# Nanobody variants against human FCGBP

The nanobody covers a patch of β-strands and adjoining loops on human IgGFc-binding protein (FCGBP), where nonpolar side chains lie among acids, arginines and histidines. All structures and outcomes here are computational predictions, and none has been tested experimentally.

Target sequence: AECQAWGDPHYVTLDGHRFNFQGTCEYLLSAPCHGPPLGAENFTVTVANEHRGSQAVSYTRSVTLQIYNHSLTLSARWPRKLQVDGVFVTLPFQLDSLLHAHLSGADVVVTTTSGLSLAFDGDSFVRLRVPAAYAGSLCGLCGNYNQDPADDLKAVGGKPAGWQVGGAQGCGECVSKPCPSPCT

Starting nanobody: QVQLVESGGALVQPGGSLRLSCAASGFTFSDEQMHWYRQAPGKEREWVATINPSGEYTKYEDSVKGRFTISRDDARNTVYLQMNSLKPEDTAVYYCAKEQWYEWFSHWGQGTQVTVSS

Backbone model:
């Protein structure tokens, strides 16, 4: 299944639930809530969002995949580039037999042997594909992956800001904590 | 197996318009992001436009913004490129492609030739 975030931003979860959310903090996009299913690789995907002129909306500035004890970051600040553990690498990039990254259209695409795949267009469009082995085990903005779109935000009471994992102070969209970014 | 068949290319005068089509098969078209690329003689293939699976997000290379429009028709498994205000610099073979999650599974059709010349 595939989770998407695009525009200012619009989200579609792994279960097909659609919502909009304009927070400017760092948020959990997807991770196993209580560790991965038996035999599946652990991972965390987070996004950091920002305003771009208008204070009424936000955009995905960067997305970070943590997997295999490495951190892979894609960002609008450097389109078509990838940082691994804070260091730029040359694309196409291969990490042993574990993952591969390359360019496709405007996207940088990271694909792993665990079946997890991530694409970011260097602007605001994130795609995350998660294999069926993780069904029922996930949390974050991408939902719980149980084929029921109605319950995807239930763990945070219907409020996407409940998935904040970074930031403090001053944002209207940080309902449980202040965002680190200034809001108006 | 993935098949992509581009059509609609022609010789046109500067300022003219064309609509390219790409018929897709061998994958679930409605699940896939689609791209247009082009390749001018002696140059590397370059990305032109992208449309996400729902059709609600599009992105364009700077030189074609405002002139080209990508769209999709999931009932016909077809992606389109409407090209307006064509310039001689747009002369190229145009290719469509789905998102290439694995570099080694790249598939390219024969493309369709667009020539902009007086």
């Amino acid at each position: 299944a595939e989770c998407q975030a695009w525009g200012d931003p619009h989200y579609v979860t792994l279960d097909g639930h659609r919502f909009n959310f304009q927070g400017t903090c760092e948020y959990l996009l997807s991770a196993p809530c209580h560790g991965p299913p038996l035999g599946a690789e652990n991972f965390t995907v987070t996004v950091a969002n920002e305003h771009r002129g208008s204070q009424a909306v936000s955009y995905t500035r960067s997305v970070t995949l943590q997997i295999y004890n490495h951190s892979l970051t894609l960002s609008a600040r450097w389109p078509r580039k990838l940082q691994v553990d804070g260091v730029f690498v040359t694309l196409p990039f291969q990490l042993d037999s574990l993952l591969h990254a390359h360019l496709s259209g405007a996207d940088v695409v990271v694909t792993t042997t665990s079946g997890l795949s991530l694409a970011f267009d260097g602007d605001s469009f994130v795609r995350l594909r998660v294999p069926a082995a993780y069904a029922g085990s996930l949390c974050g903005l991408c939902g719980n992956y149980n084929q029921d779109p109605a319950d995807d935000l239930k763990a945070v009471g219907g409020k996407p800001a409940g998935w904040q994992v970074g930031g403090a102070q001053g944002c209207g969209e940080c309902v449980s904590k202040p965002c680190p970014s200034p809001c108006t | 197996q993935v098949q992509l068949v581009e059509s609609g290319g022609a010789l046109v005068q500067p300022g003219g318009s064309l609509r390219l089509s790409c018929a897709a098969s061998g994958f679930t078209f409605s699940d896939e992001q689609m791209h247009w690329y082009r390749q001018a003689p002696g140059k590397e293939r370059e990305w032109v436009a992208t449309i996400n699976p729902s059709g609600e997000y599009t992105k364009y290379e700077d030189s074609v913004k405002g002139r080209f429009t990508i769209s999709r028709d999931d009932a016909r498994n077809t992606v389109y490129l409407q090209m307006n205000s064509l310039k001689p610099e747009d002369t190229a073979v145009y290719y469509c492609a789905k998102e290439q999650w694995y570099e080694w599974f790249s598939h390219w059709g024969q493309g369709t030739q667009v020539t902009v010349s007086s």

Numbering is sequential along each chain and follows no antibody scheme. The target's strands present V109, L118 and A119 near the basic R127 and R129, along with the polar H102 and S104 and the acidic D107. Its loops add G105, A106, D121 and F125. Each variant is made from, and compared with, the parent sequence, meaning the best design so far.

## 1. Q33E

Q33E, in CDR1, leaves predicted binding essentially unchanged. The glutamine hydrogen-bonds to target D107 and rests against target F125 and R127. Glutamate keeps that packing and forms a salt bridge with R127, but trades the hydrogen bond for a negative charge close to D107. Attraction and repulsion plausibly cancel, and the edit is not kept.

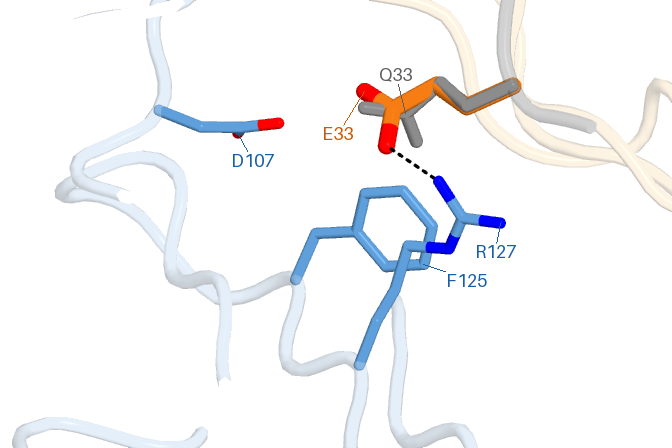
Q33E, with the old side chain in gray, the new one in orange, and target D107, F125 and R127 in blue. Dashes in these pictures mark polar contacts in a single prediction; the discussion ignores those that don't recur across predictions.

## 2. Q33F

With Q33F, computed binding goes up sharply. Phenylalanine gives up the hydrogen bond to target D107 while still lying against target F125 and R127. A flat ring may suit these neighbors, since it can pack with both an aromatic ring and an arginine. Elsewhere, binder E99 replaces binder E32 as the salt-bridge partner of target R129, and binder H35 gains a hydrogen bond to target S104. Q33F enters the parent sequence.

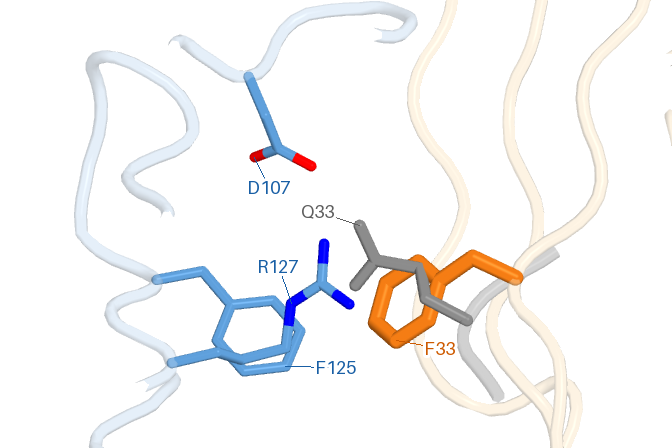
Q33F beside target D107, F125 and R127.

## 3. K59M+S106E

K59M+S106E is predicted to be harmful. In CDR2, K59 touches target A106, and methionine touches both A106 and target D121. Position 106, in CDR3, has no lasting contact before or after. Binder H35 loses its hold on target S104 and G105, and binder W104 leaves target H100, although binder E103 gains contacts there. Removing a positive charge near an acidic loop could be costly, but this pair alone cannot assign the blame. Neither edit is kept.

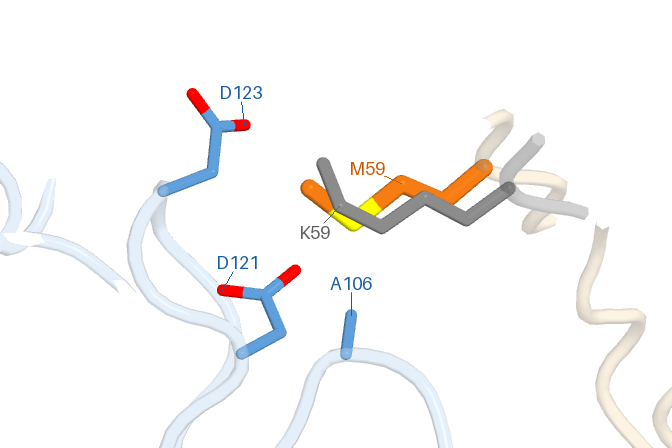
K59M with target A106, D121 and D123.

## 4. S106E

On its own, S106E is predicted to be harmless, though it brings no gain. Neither serine nor glutamate engages the target steadily. Nearby, binder F105 picks up target S104 as binder W104 loses target H100. This points to K59M as the likely source of the previous loss. The parent sequence stays as it is.

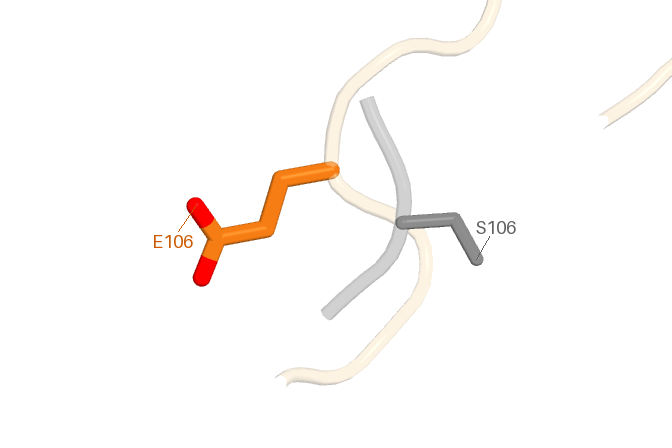
S106E, with no target residue near enough to draw.

## 5. W104H

Predicted binding is about the same after the CDR3 edit W104H. Tryptophan lies against target P92, H100 and H102, whereas histidine finds no stable partner. Binder E103 gains a hydrogen bond to H100 and packing with H102, which may compensate, while binder H35 loses its contacts. The large ring seems dispensable despite the surface it covers. The edit is not carried forward.

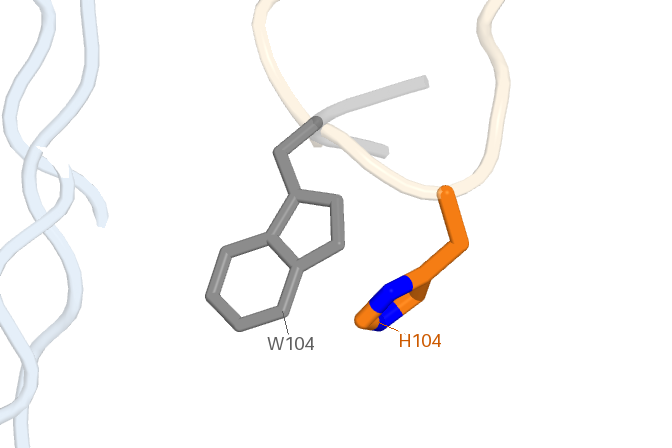
W104H, with the old binder overlaid on the new pose and no target residue close enough to show.

## 6. F33Q+E56Y

F33Q+E56Y is roughly level with the parent sequence by the score. Glutamine at 33 regains the hydrogen bond to target D107 but loses the packing with target F125 and R127. In CDR2, E56 only grazes target W6, and tyrosine makes no steady contact. Undoing Q33F might be expected to cost a good deal. E56Y may offset it, but the contacts do not show how. The parent sequence retains F33 and E56.

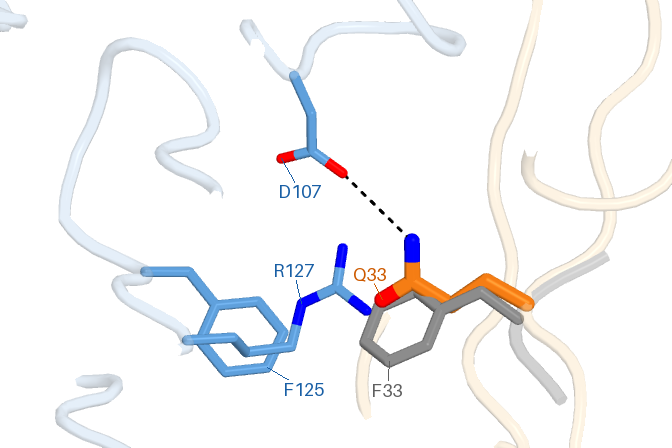
F33Q next to target D107, F125 and R127.

## 7. W104G+S106D

Together, W104G+S106D are expected to enhance affinity. Glycine gives up the tryptophan's packing and only brushes target H100 and H102. Aspartate at 106, where serine was idle, now touches and hydrogen-bonds to target S104, which loses its bond to the backbone of binder Q100. The short acid may fit where the longer glutamate found no partner, or glycine may let CDR3 bend to place it. Neither edit is tested alone, and both join the parent sequence.

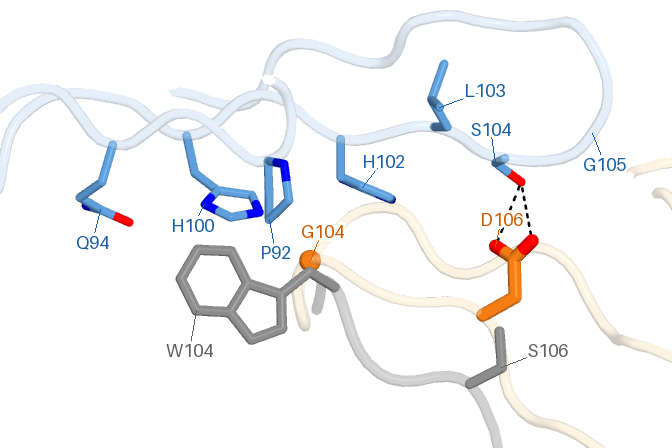
W104G+S106D among target residues including P92, H100, H102 and S104.

## 8. H35S+F105H

Computed binding goes down with H35S+F105H. In CDR1, H35 hydrogen-bonds to target S104 and sits against S104 and G105, and serine keeps none of this. In CDR3, the faint contact of F105 with target H102 disappears. Binder D106 also loses its bond to S104, though the backbone of binder Q100 regains one. Serine is probably too short to reach this part of the target, but F105H may contribute. Both edits are dropped.

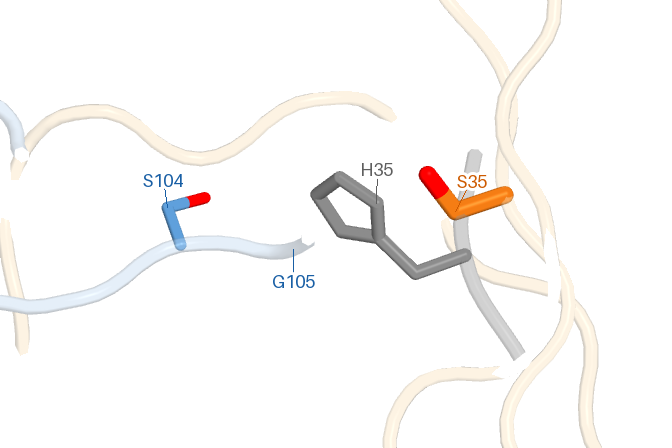
H35S with target S104 and G105.

## 9. W101Y

Predicted binding is greatly reduced by W101Y. This CDR3 tryptophan spreads across target V109, S117, L118, A119, R127 and R129. Tyrosine adds hydrogen bonds to target E2, R127 and R129, but no longer packs against L118, A119 or R127, and the salt bridge from binder E99 to R129 is lost. Polar bonds, which must compete with water, apparently cannot replace the broad cover of the indole ring. W101 stays.

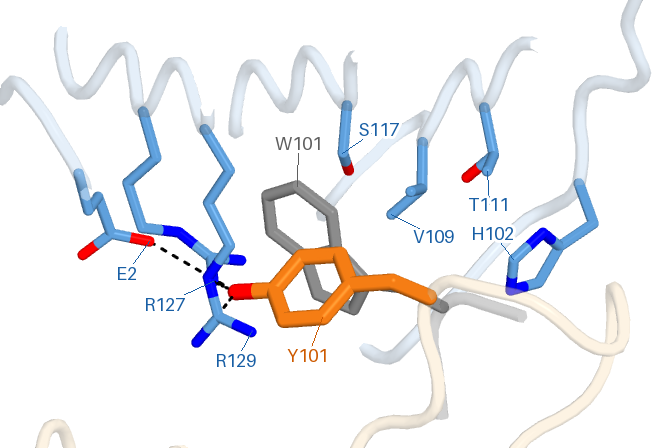
W101Y amid target residues including E2, V109, S117, R127 and R129.

## 10. H35K+T50A

H35K+T50A makes little difference to computed binding. Like histidine, lysine hydrogen-bonds to target S104, and it adds a bond to that residue's backbone and a salt bridge with target D107. However, it loses target G105 and comes near the positive target R127. In CDR2, alanine removes the light touch of T50 on target G105 and A106, while binder K59 loses its contacts with target D121 and D123. Gains and losses may balance, and the parent sequence is unchanged.

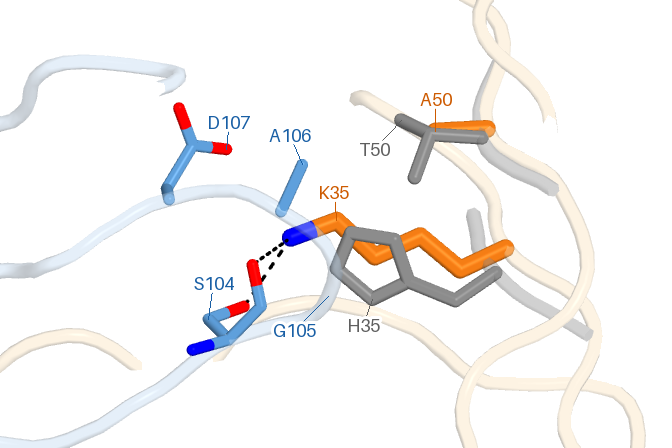
H35K+T50A beside target S104, G105, A106 and D107.

## 11. H35R+Q100E

H35R+Q100E is superior by the score. Arginine makes the same polar contacts as lysine with target S104 and D107, and also lies near target R127, yet it preserves the packing against target G105. In CDR3, position 100 loses its backbone hydrogen bond to target H102 and now only skims the surface. The broad guanidinium group may combine useful charge with a closer fit, although its effect cannot be separated from that of Q100E. Both edits are carried forward.

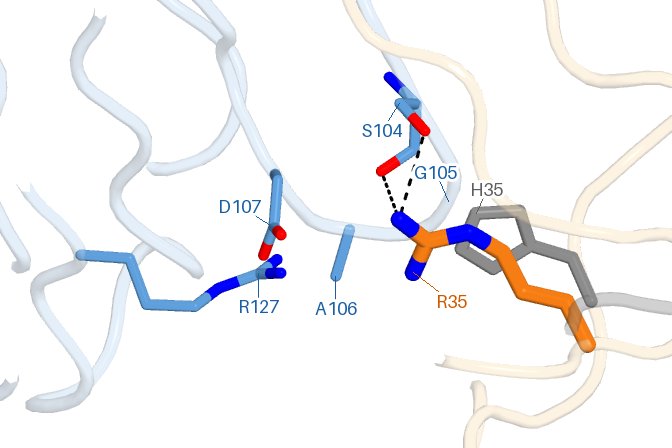
H35R with target S104, G105, A106, D107 and R127.

## 12. E56I

E56I is expected to leave affinity about where it is. Glutamate and isoleucine both lean on target W6, and binder W47 gains a contact with target R80. The position seems indifferent to whether an acidic or a nonpolar side chain supplies the packing. E56 remains.

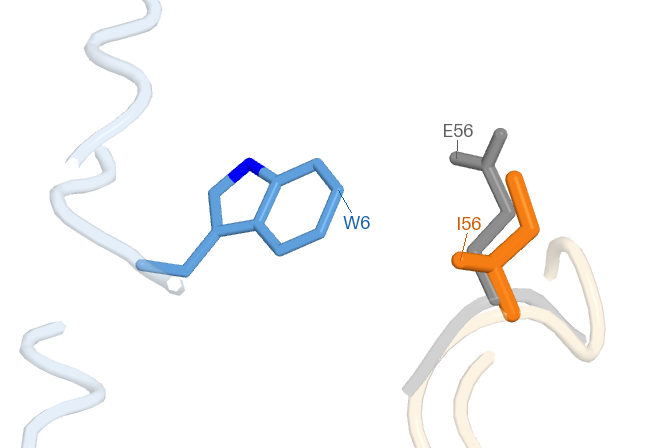
E56I next to target W6.

## 13. E100H+D106A

E100H+D106A is predicted to be very harmful. Histidine loses the marginal contacts of E100 with target H102 and S104, and alanine removes the hydrogen bond from binder D106 to S104. Binder R35 also stops packing against target S104 and G105. A loosened network around S104 is a plausible cause, as is the removal of negative charge from CDR3. The edits are not separated, and neither is kept.

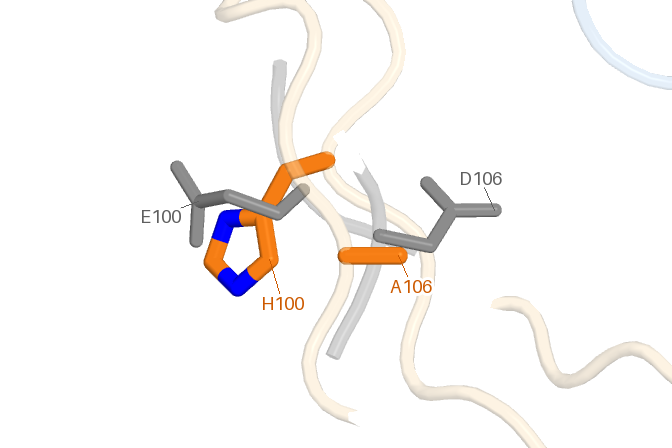
E100H+D106A, with the old binder overlaid on the new pose and no target residue within drawing range.

## 14. F33D+Y57W

F33D+Y57W is far inferior by the score. In the parent sequence, F33 and the CDR2 residue Y57 both touch target F125, and Y57 hydrogen-bonds to target D121. The variant cannot be placed reliably on the target, so its contacts are unknown. Aspartate would replace a ring with an acid near target D107, and tryptophan is bulkier than tyrosine and lacks its hydroxyl. Either could be responsible, and both are discarded.

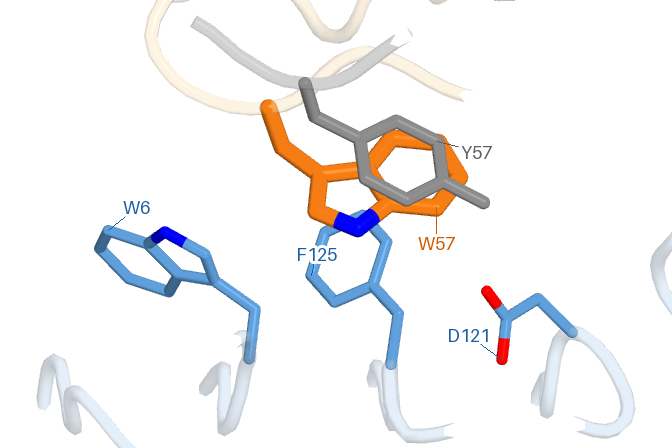
Y57W with target W6, D121 and F125.

## The best design and what the target favors

Variant 11 is the best overall. It carries Q33F+H35R+Q100E+W104G+S106D, its interface is modelled with confidence, and its predicted binding is much improved over the start.

Final sequence: QVQLVESGGALVQPGGSLRLSCAASGFTFSDEFMRWYRQAPGKEREWVATINPSGEYTKYEDSVKGRFTISRDDARNTVYLQMNSLKPEDTAVYYCAKEEWYEGFDHWGQGTQVTVSS

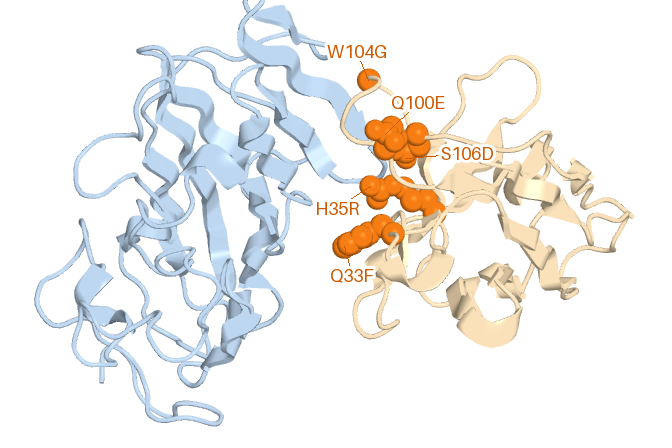
The whole final complex, with the target in pale blue, the binder in pale orange and the side chains that differ from the start as orange spheres.

The predictions favor a binder that covers the strands around target V109 and A119 with tryptophan at 101, and that meets target F125 with phenylalanine at 33 and tyrosine at 57. The case for F33 is strong as a single edit, though its reversal is tolerated alongside E56Y. Around target S104 and D107 they favor polar partners, namely arginine at 35 and aspartate at 106, with the caution that these arrive together with Q100E and W104G respectively. Lysine at 59 appears to suit the target's acidic loop, and binder E99, never varied, pairs with target R127 and R129. Binder positions 56 and 104 look tolerant.

The predictions argue against trading the indole at 101 for a smaller, more polar ring, and probably against removing the charge at 59. They also disfavor the paired edits that strip hydrogen bonds from target S104 or replace both rings beside target F125.